# Designing a minibinder against gamma-glutamyl-gamma-aminobutyrate hydrolase

The target is gamma-glutamyl-gamma-aminobutyrate hydrolase from the FCB group.

Target sequence: MATSKRPAVRADPHPLPTAMNTQASTTPTIGITTSHEIGEAGDRLTLDTNYISAIELAGGVPLVIPVLTSLEAMHIAVSRIDALVIPGGPGITEGLIGDLPNDLPPVSDERNQSDRFALESSLEKGFPVLGICYGMQLINAVHGGTLYGDVERDCGVKPHHPRRSHAKSIQHNVSLEPDTHLSASIASADPVNSFHVQAVAELGDDLVLTLRSEDGLVEGFESTDGRTTGVQFHPERQPGTVWDHLFTDLVAKARR

Starting binder: MSKILEKLFKELEKAIEKNPSLDSDFVRTILVMLIMQLRMYIRREERKERFRERRRRRRRRRRR

Predicted complex (target, then binder):
């Protein structure tokens, strides 16, 4: 046995055999950002465990990306992931038409900047991206799209009130737009659990509609290359529905 | 409006000082982010122009 008896002068430089087939997959790492709650007793970073469960069930390894202030730190953090999820959150401020409702707190400047850096770095690297609720709205804004601050005030559509945590979630039908990557991948849309006050007004560049509510609101979109997806509802709270596809597709694209 | 833009420029200046050859992945990422920011501005200006044009057309059509 030569390894423990070899003289120090000659280290064995043999590289490990290189795999001939680079198709051998490693389990993809799915970055996920957090919410940022400002408090007088101290700020908190929070993340619903439903997101973690959804990523694990889809075959990915969740890796939490905290709110970061350093662009270089975010660049390094993004180099450690294979895909990005941006979860739900408070009222978006990017691309806003009008004002937020008084009872919807805005996203913190810290989270807005941190999530913008994570998103834009991931898009630059060509990673698949899934934005959920707030995350969908941020993707739309980064692509140059706009949002209504208050759907009832600005569109005359009665929203569900996500601020009433004790109310049971009410599901709604959505229509699946044809000729999209989503419509090529699922046969039909299950009802969705939307509970938001804000809504997309105009889709950003290179985004196409995939899902629309019965009252005409955008419930989903994708990029033209199919690698970026945004949904207004919470698929992580609808396990066992067709919406599991959103996570399994993300994980599948992350392996590439 | 310009907080993110100012941050990106400041980070670009620092990154160039550290690596003047400009072959850093970090520099490329910053440049792409700046391009994304410019596209957002251009789209916003185009939307403002469409909105003004629609308002002019509605005023002409509302004769009574």
């Amino acid at each position: 046995m030569a390894t423990s008896k070899r003289p120090a002068v000659r280290a064995d430089p043999h590289p490990l055999p290189t795999a001939m087939n680079t198709q051998a997959s490693t389990t993809p790492t799915i970055g996920i950002t957090t919410s940022h709650e400002i408090g007088e007793a101290g700020d908190r970073l929070t993340l619903d465990t439903n997101y973690i469960s959804a990523i694990e069930l889809a075959g990915g390894v969740p890796l939490v990306i905290p709110v970061l202030t350093s662009l270089e730190a975010m660049h390094i953090a993004v180099s450690r992931i294979d895909a990005l999820v941006i979860p739900g959150g408070p009222g978006i401020t990017e691309g806003l038409i009008g004002d937020l409702p008084n009872d919807l707190p805005p996203v913190s400047d810290e989270r807005n900047q941190s999530d913008r850096f994570a998103l834009e770095s991931s898009l630059e690297k060509g990673f698949p991206v899934l934005g959920i609720c707030y995350g969908m709205q941020l993707i739309n804004a980064v692509h140059g799209g706009t949002l209504y601050g208050d759907v009832e005030r600005d569109c005359g559509v009665k929203p569900h009130h996500p601020r009433r945590s004790h109310a049971k979630s009410i599901q709604h039908n959505v229509s699946l737009e044809p000729d999209t990557h989503l419509s090529a991948s699922i046969a039909s849309a299950d009802p969705v659990n939307s509970f938001h006050v804000q809504a997309v007004a105009e889709l950003g560049d290179d985004l196409v509609l995939t899902l629309r509510s019965e009252d005409g609101l955008v419930e989903g979109f994708e990029s033209t290359d199919g690698r970026t997806t945004g949904v207004q509802f919470h698929p992580e709270r609808q396990p066992g529905t067709v919406w599991d596809h959103l996570f399994t597709d993300l994980v599948a694209k992350a392996r590439r | 409006m310009s907080k993110i833009l100012e941050k990106l420029f400041k980070e670009l200046e620092k990154a160039i000082e550290k690596n003047p050859s400009l072959d850093s992945d970090f520099v490329r990422t910053i440049l792409v982010m700046l391009i994304m920011q410019l596209r957002m501005y251009i789209r916003r200006e185009e939307r403002k122009e469409r909105f003004r044009e629609r308002r002019r057309r509605r005023r002409r059509r509302r004769r009574r």

All structures here are predictions, and every verdict on binding is computed from them rather than measured.

## Arg44Gln

Q: The starting binder cannot be placed reliably on the target, so its Arg44, in helix 2, has no defined partners. What does glutamine do here?

A: Predicted affinity rises sharply, and this design becomes the reference. Gln44 lies against target Gly95 and Gly144 and hydrogen-bonds to the backbone of target Ala141 and Gly145. A neutral amide probably fits this exposed backbone better than a longer, charged arginine.

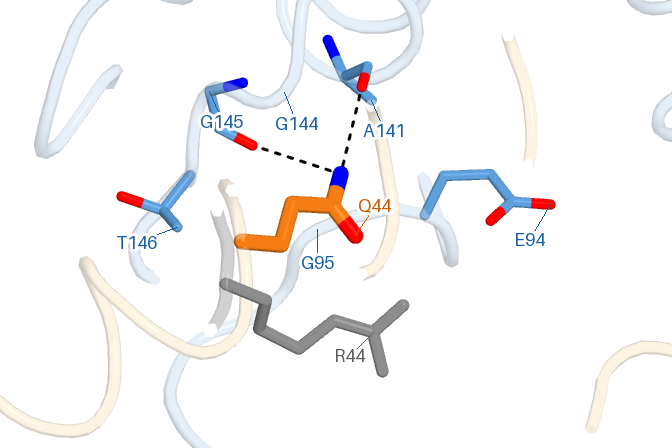
Arg44Gln near target Gly95, Ala141, Gly144 and Gly145, with the old side chain gray, the new one orange and target residues blue. The close-ups each come from a single predicted structure, whose polar contacts are dashed; only those that persist from model to model count as bonds in the text.

## Ile4Lys/Phe51Trp

Q: Ile4, in helix 1, rests on target Asn112, Gln113 and Arg116, while Phe51, in helix 2, meets target Ile97 and Tyr148. How do lysine and tryptophan compare?

A: The design is much less likely to bind, by the model. Trp51 keeps the same partners, but Lys4 leaves target Asn112 and Gln113 and forms a salt bridge with Glu94. That bridge may be a poor trade for isoleucine's packing, though neither substitution is tested alone.

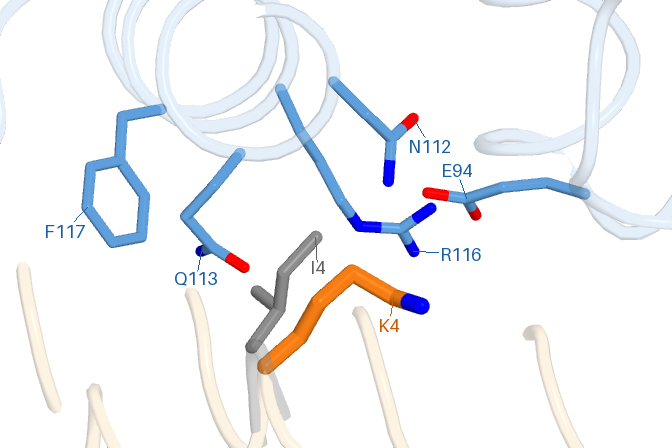
Ile4Lys beside target Glu94, Asn112, Gln113 and Arg116.

## Lys7Arg

Q: Lys7, in helix 1, hydrogen-bonds to the backbone of target Thr69 and leans on target Phe117. Does the kind of positive side chain matter?

A: Predicted affinity is essentially unchanged, so the reference stays. Arg7 loses the Phe117 contact but keeps the hydrogen bond, which either side chain can donate.

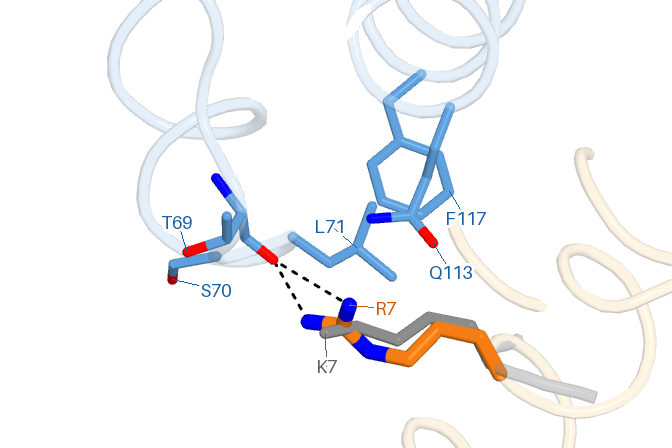
Lys7Arg with target Thr69, Gln113 and Phe117.

## Ile4Val/Gln37Tyr

Q: Ile4 contacts target Asn112, Gln113 and Arg116, and Gln37, in helix 2, hydrogen-bonds to that same arginine. What if the first shrinks and the second turns aromatic?

A: The pair is predicted to weaken binding. Val4 no longer reaches target Asn112, and Tyr37 touches Arg116 without the hydrogen bond. Binder Thr29 also loses its bond to target Glu124. Reduced packing and lost polar contacts could both contribute.

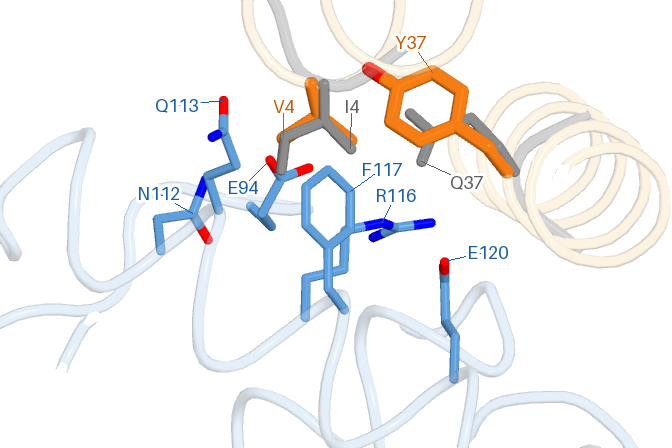
Ile4Val/Gln37Tyr around target Asn112, Gln113, Arg116 and Glu120.

## Lys18Gln/Phe51Glu

Q: Lys18 of helix 1 only grazes target Glu72, and Phe51 sits against target Ile97 and Tyr148. What follows from glutamine and glutamate in their places?

A: Predicted affinity falls steeply. Neither new residue holds a lasting contact, and binder Gln44 loses its hold on target Ala141 and Gly144. The likelier cause is position 51, where a charged carboxylate replaces a ring suited to nonpolar neighbors.

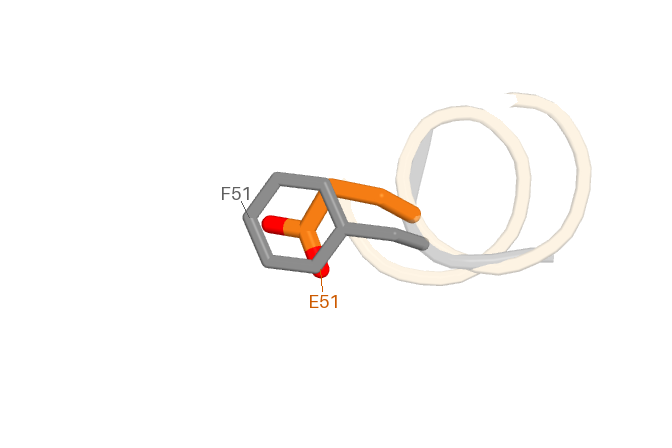
Phe51Glu, with the old binder laid onto the new pose and no target residue near enough to draw.

## Ile30Leu/Phe51Trp

Q: Ile30, in helix 2, touches target Leu71, and Phe51 touches target Ile97 and Tyr148. How do leucine and tryptophan fare together?

A: Predicted affinity increases, and this design is the new reference. Leu30 stays on target Leu71, while Trp51 contacts only Ile97. Elsewhere, binder Gln37 settles against target Glu120 and binder Tyr41 gains a hydrogen bond to target Arg116, as some packing on Phe117 and Leu71 is lost.

The helix may be seated better, but the credit cannot be divided. Since Trp51 is acceptable here, Lys4 looks the more probable culprit in Ile4Lys/Phe51Trp.

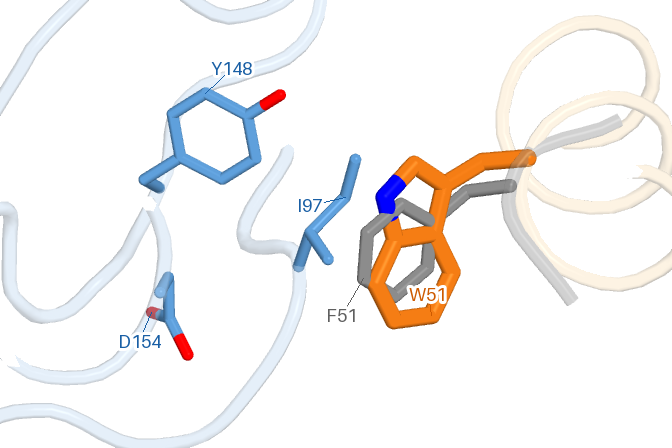
Phe51Trp near target Ile97, Tyr148 and Asp154.

## Ile16Leu

Q: Ile16, in helix 1, makes no stable contact with the target. What happens when its isomer takes over?

A: The substitution is computed to be unfavorable and is dropped. Leu16 also stays clear of the target, and binder Tyr41 loses its bond to target Arg116. The contacts offer little explanation; packing within the binder may be involved.

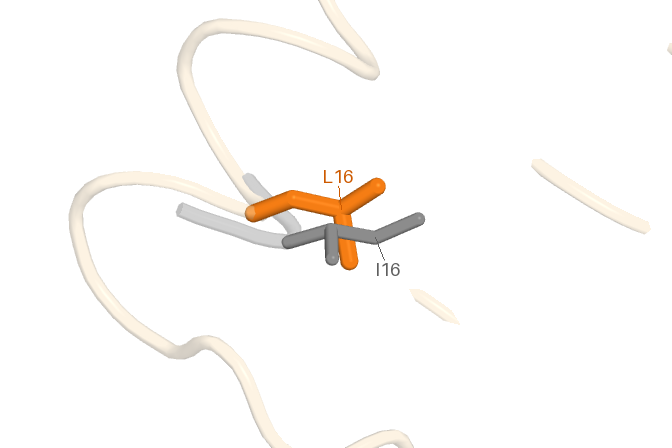
Ile16Leu, with no target residue close enough to show.

## Gln37Lys/Gln44Ser

Q: Gln37 now hydrogen-bonds to target Glu120, and Gln44 to the backbone of target Ala141 and Gly145. What do lysine and serine make of these sites?

A: By the model, binding becomes far less likely. No dependable pose remains, so new contacts cannot be read. Serine may be too short to reach the backbone, and lysine brings a positive charge to the neighborhood of target Arg116.

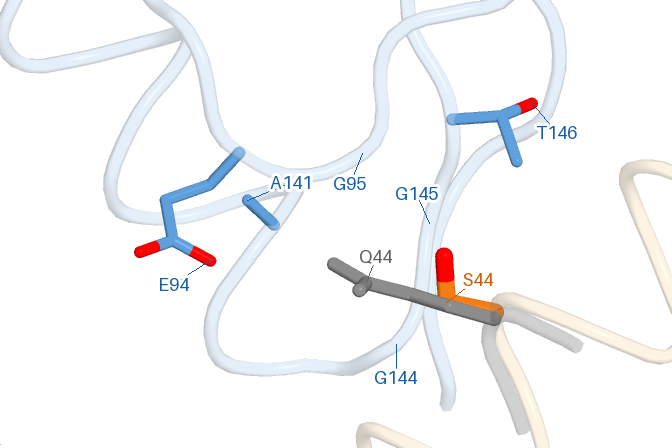
Gln44Ser by target Gly95, Ala141, Gly144 and Gly145.

## Leu8Ala/Asp25Tyr

Q: Leu8 of helix 1 brushes target Leu71. Asp25 of helix 2 hydrogen-bonds to target His75 and forms a salt bridge with target Lys125. What is the effect of alanine and tyrosine?

A: Predicted affinity decreases greatly, and the binder's placement becomes uncertain. Tyrosine cannot supply aspartate's negative charge, while alanine may loosen the packing between the binder's helices. Either could be responsible.

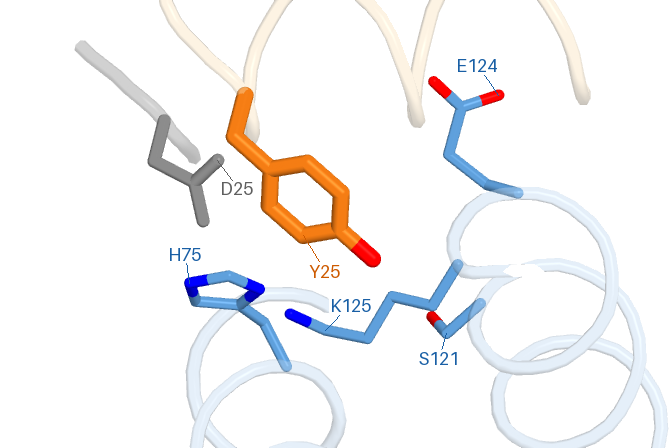
Asp25Tyr among target His75, Ser121, Glu124 and Lys125.

## Met40Ala

Q: Met40, in helix 2, lies across target Glu94, Arg116, Ala141 and Val142. What comes of trimming it to a methyl group?

A: Predicted affinity holds about level, and the reference keeps methionine. Ala40 touches only target Val142, and binder Tyr41 and Lys48 lose their hydrogen bonds to target Arg116 and Leu96, respectively. These contacts seem to add little: a residue can touch much of the target without being essential.

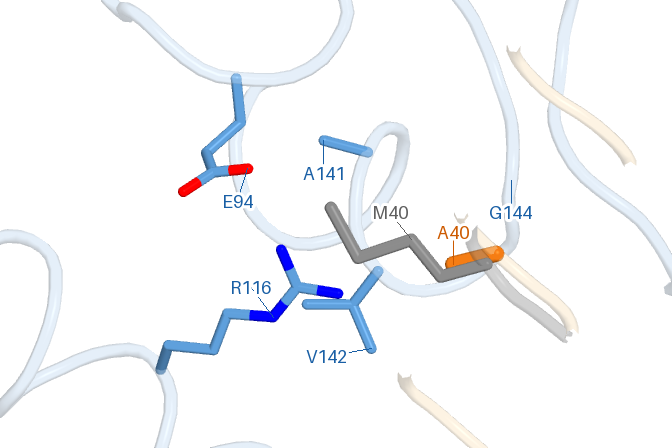
Met40Ala facing target Glu94, Arg116, Ala141 and Val142.

## Gln37Arg/Met40Ala

Q: Gln37 bonds to target Glu120, and Met40 covers the patch around target Ala141 and Val142. How does arginine at 37 combine with alanine at 40?

A: Predicted affinity falls. Arg37 makes a salt bridge with target Glu120 but also comes close to the positive Arg116, and Ala40 barely reaches the surface. Because Met40Ala alone is neutral, arginine is the likely cause, perhaps through repulsion and crowding that outweigh the bridge.

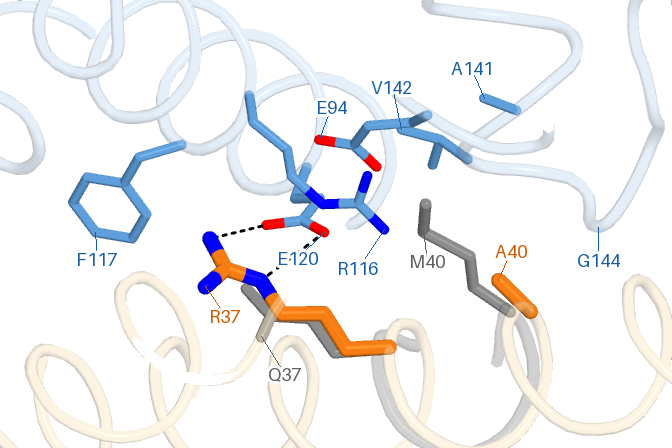
Gln37Arg/Met40Ala near target Arg116, Glu120, Ala141 and Val142.

## Glu45His

Q: Glu45 follows Gln44 in helix 2 and has no steady partner on the target. Does histidine change anything?

A: The model finds binding about as likely as before, and the reference stands. His45 makes no steady contact either, so this position probably has little role in recognition.

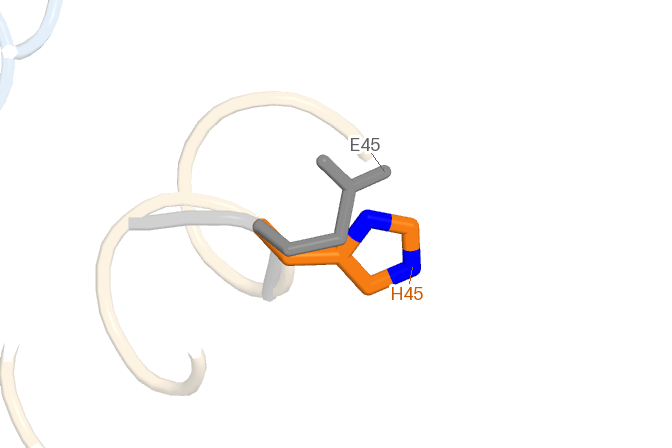
Glu45His, with no target residue within drawing range.

## Val27Arg/Gln37Asn

Q: Val27, in helix 2, stays off the target, while Gln37 bonds to target Glu120. What do arginine and a shorter amide bring?

A: The combination is computed to be unfavorable. Arg27 finds no partner, and Asn37 hydrogen-bonds to target Arg116 and Glu120 but no longer packs against the latter. Binder Ile4, Lys7 and Tyr41 also lose contacts. The shorter amide may shift the helix, or Arg27 may disturb the binder's fold.

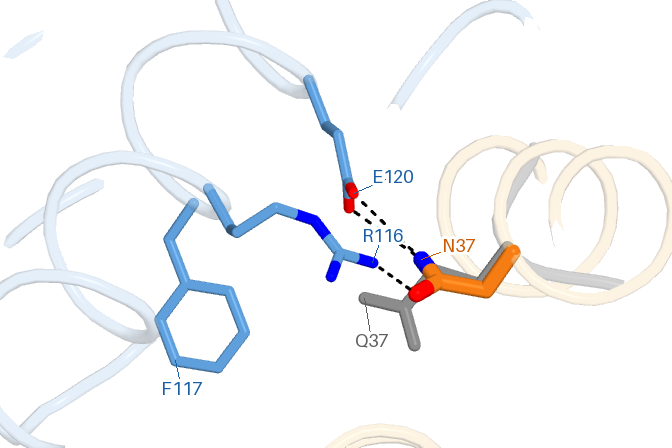
Gln37Asn beside target Arg116, Phe117 and Glu120.

## Phe26Trp/Gln44Glu

Q: Phe26, in helix 2, nestles against target Leu71, Glu72 and His75, and Gln44 bonds to the target's backbone. What about a larger ring and an acid?

A: Together they are predicted to weaken binding severely, leaving no trustworthy pose. Glutamate has glutamine's shape but lacks the amide hydrogens that bond to backbone carbonyls. Tryptophan may also be too bulky for its site.

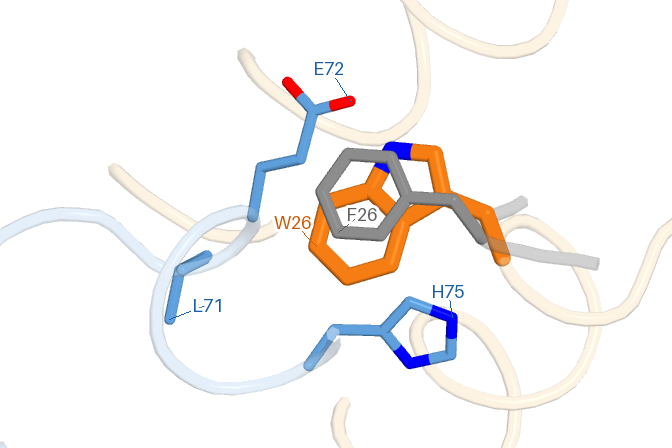
Phe26Trp with target Leu71, Glu72 and His75.

## Phe26His/Tyr41Phe

Q: Phe26 contacts target Leu71, Glu72 and His75, and Tyr41, in helix 2, hydrogen-bonds to target Arg116. How do histidine and phenylalanine perform?

A: There is a large decrease in predicted affinity. His26 keeps only target Glu72, Phe41 loses steady contact, and binder Asp25 parts from target His75 and Lys125. Met40Ala loses the Tyr41 bond at little cost, which points toward the smaller, more polar ring at 26.

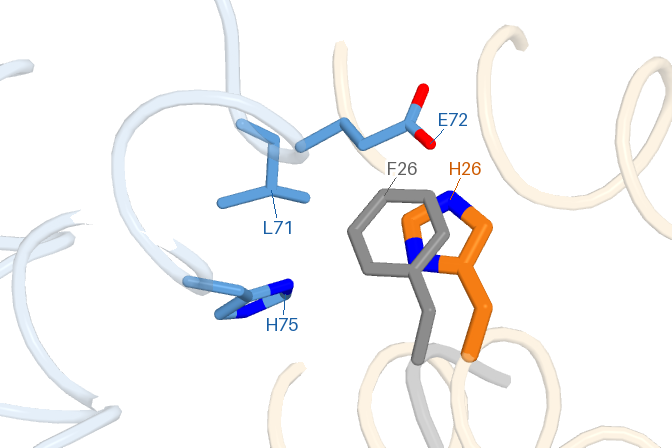
Phe26His next to target Leu71, Glu72 and His75.

## Met33Ile/Met40Ala

Q: Met33, in helix 2, rests on target Phe117 and Glu120, and Met40 on target Glu94, Arg116, Ala141 and Val142. What results from replacing both methionines?

A: Predicted affinity hardly moves, and the reference is retained. Ile33 keeps the same partners, suggesting that either nonpolar side chain serves. Ala40 only skims the target, again with little consequence.

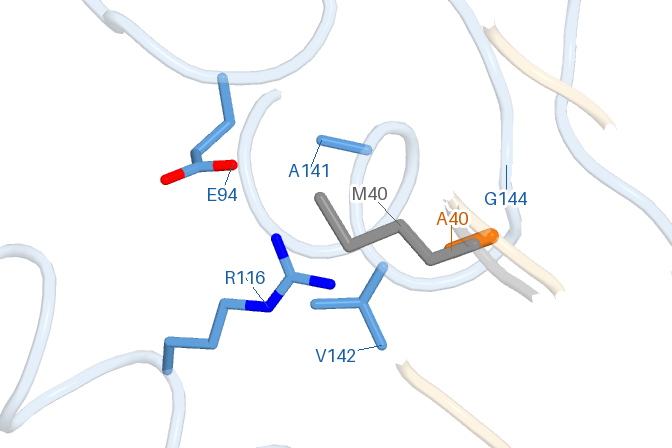
Met40Ala near target Glu94, Arg116, Ala141, Val142 and Gly144.

## The final design

The best design carries Ile30Leu/Arg44Gln/Phe51Trp. It has a confidently modelled interface and far higher predicted affinity than the start.

Final binder: MSKILEKLFKELEKAIEKNPSLDSDFVRTLLVMLIMQLRMYIRQEERKERWRERRRRRRRRRRR

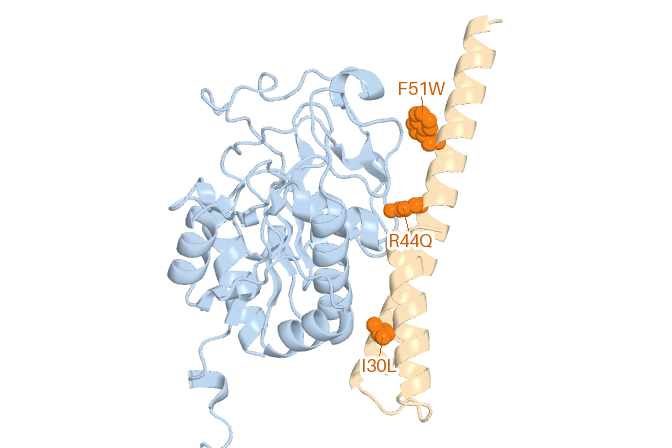
The whole final complex, with the target pale blue, the binder pale orange and side chains that differ from the start as orange spheres.

## What this target wants

The predictions most clearly favor glutamine at binder position 44, where a neutral amide bonds to the backbone of target Ala141 and Gly145. Designs with arginine, serine or glutamate there all lack a reliable pose.

Other preferences rest mostly on paired substitutions and are less certain. The model favors Phe26 and Leu30 against target Leu71, Asp25 by target His75 and Lys125, and Ile4 against the target helix spanning Asn112 to Phe117. It also favors a nonpolar residue at 33, an aromatic ring at 51 for target Ile97, and glutamine at 37, between the opposite charges of target Arg116 and Glu120. Binder Arg43, Arg47 and Arg50 form modelled salt bridges with target Asp205 or Glu202, though their importance is untested.

The predictions tolerate arginine at 7, alanine at 40 and histidine at 45. They argue against charge at 4, 37, 44 or 51, against a different ring at 26 and against losing the acid at 25. They also favor keeping Ile16, even though it lies outside the interface.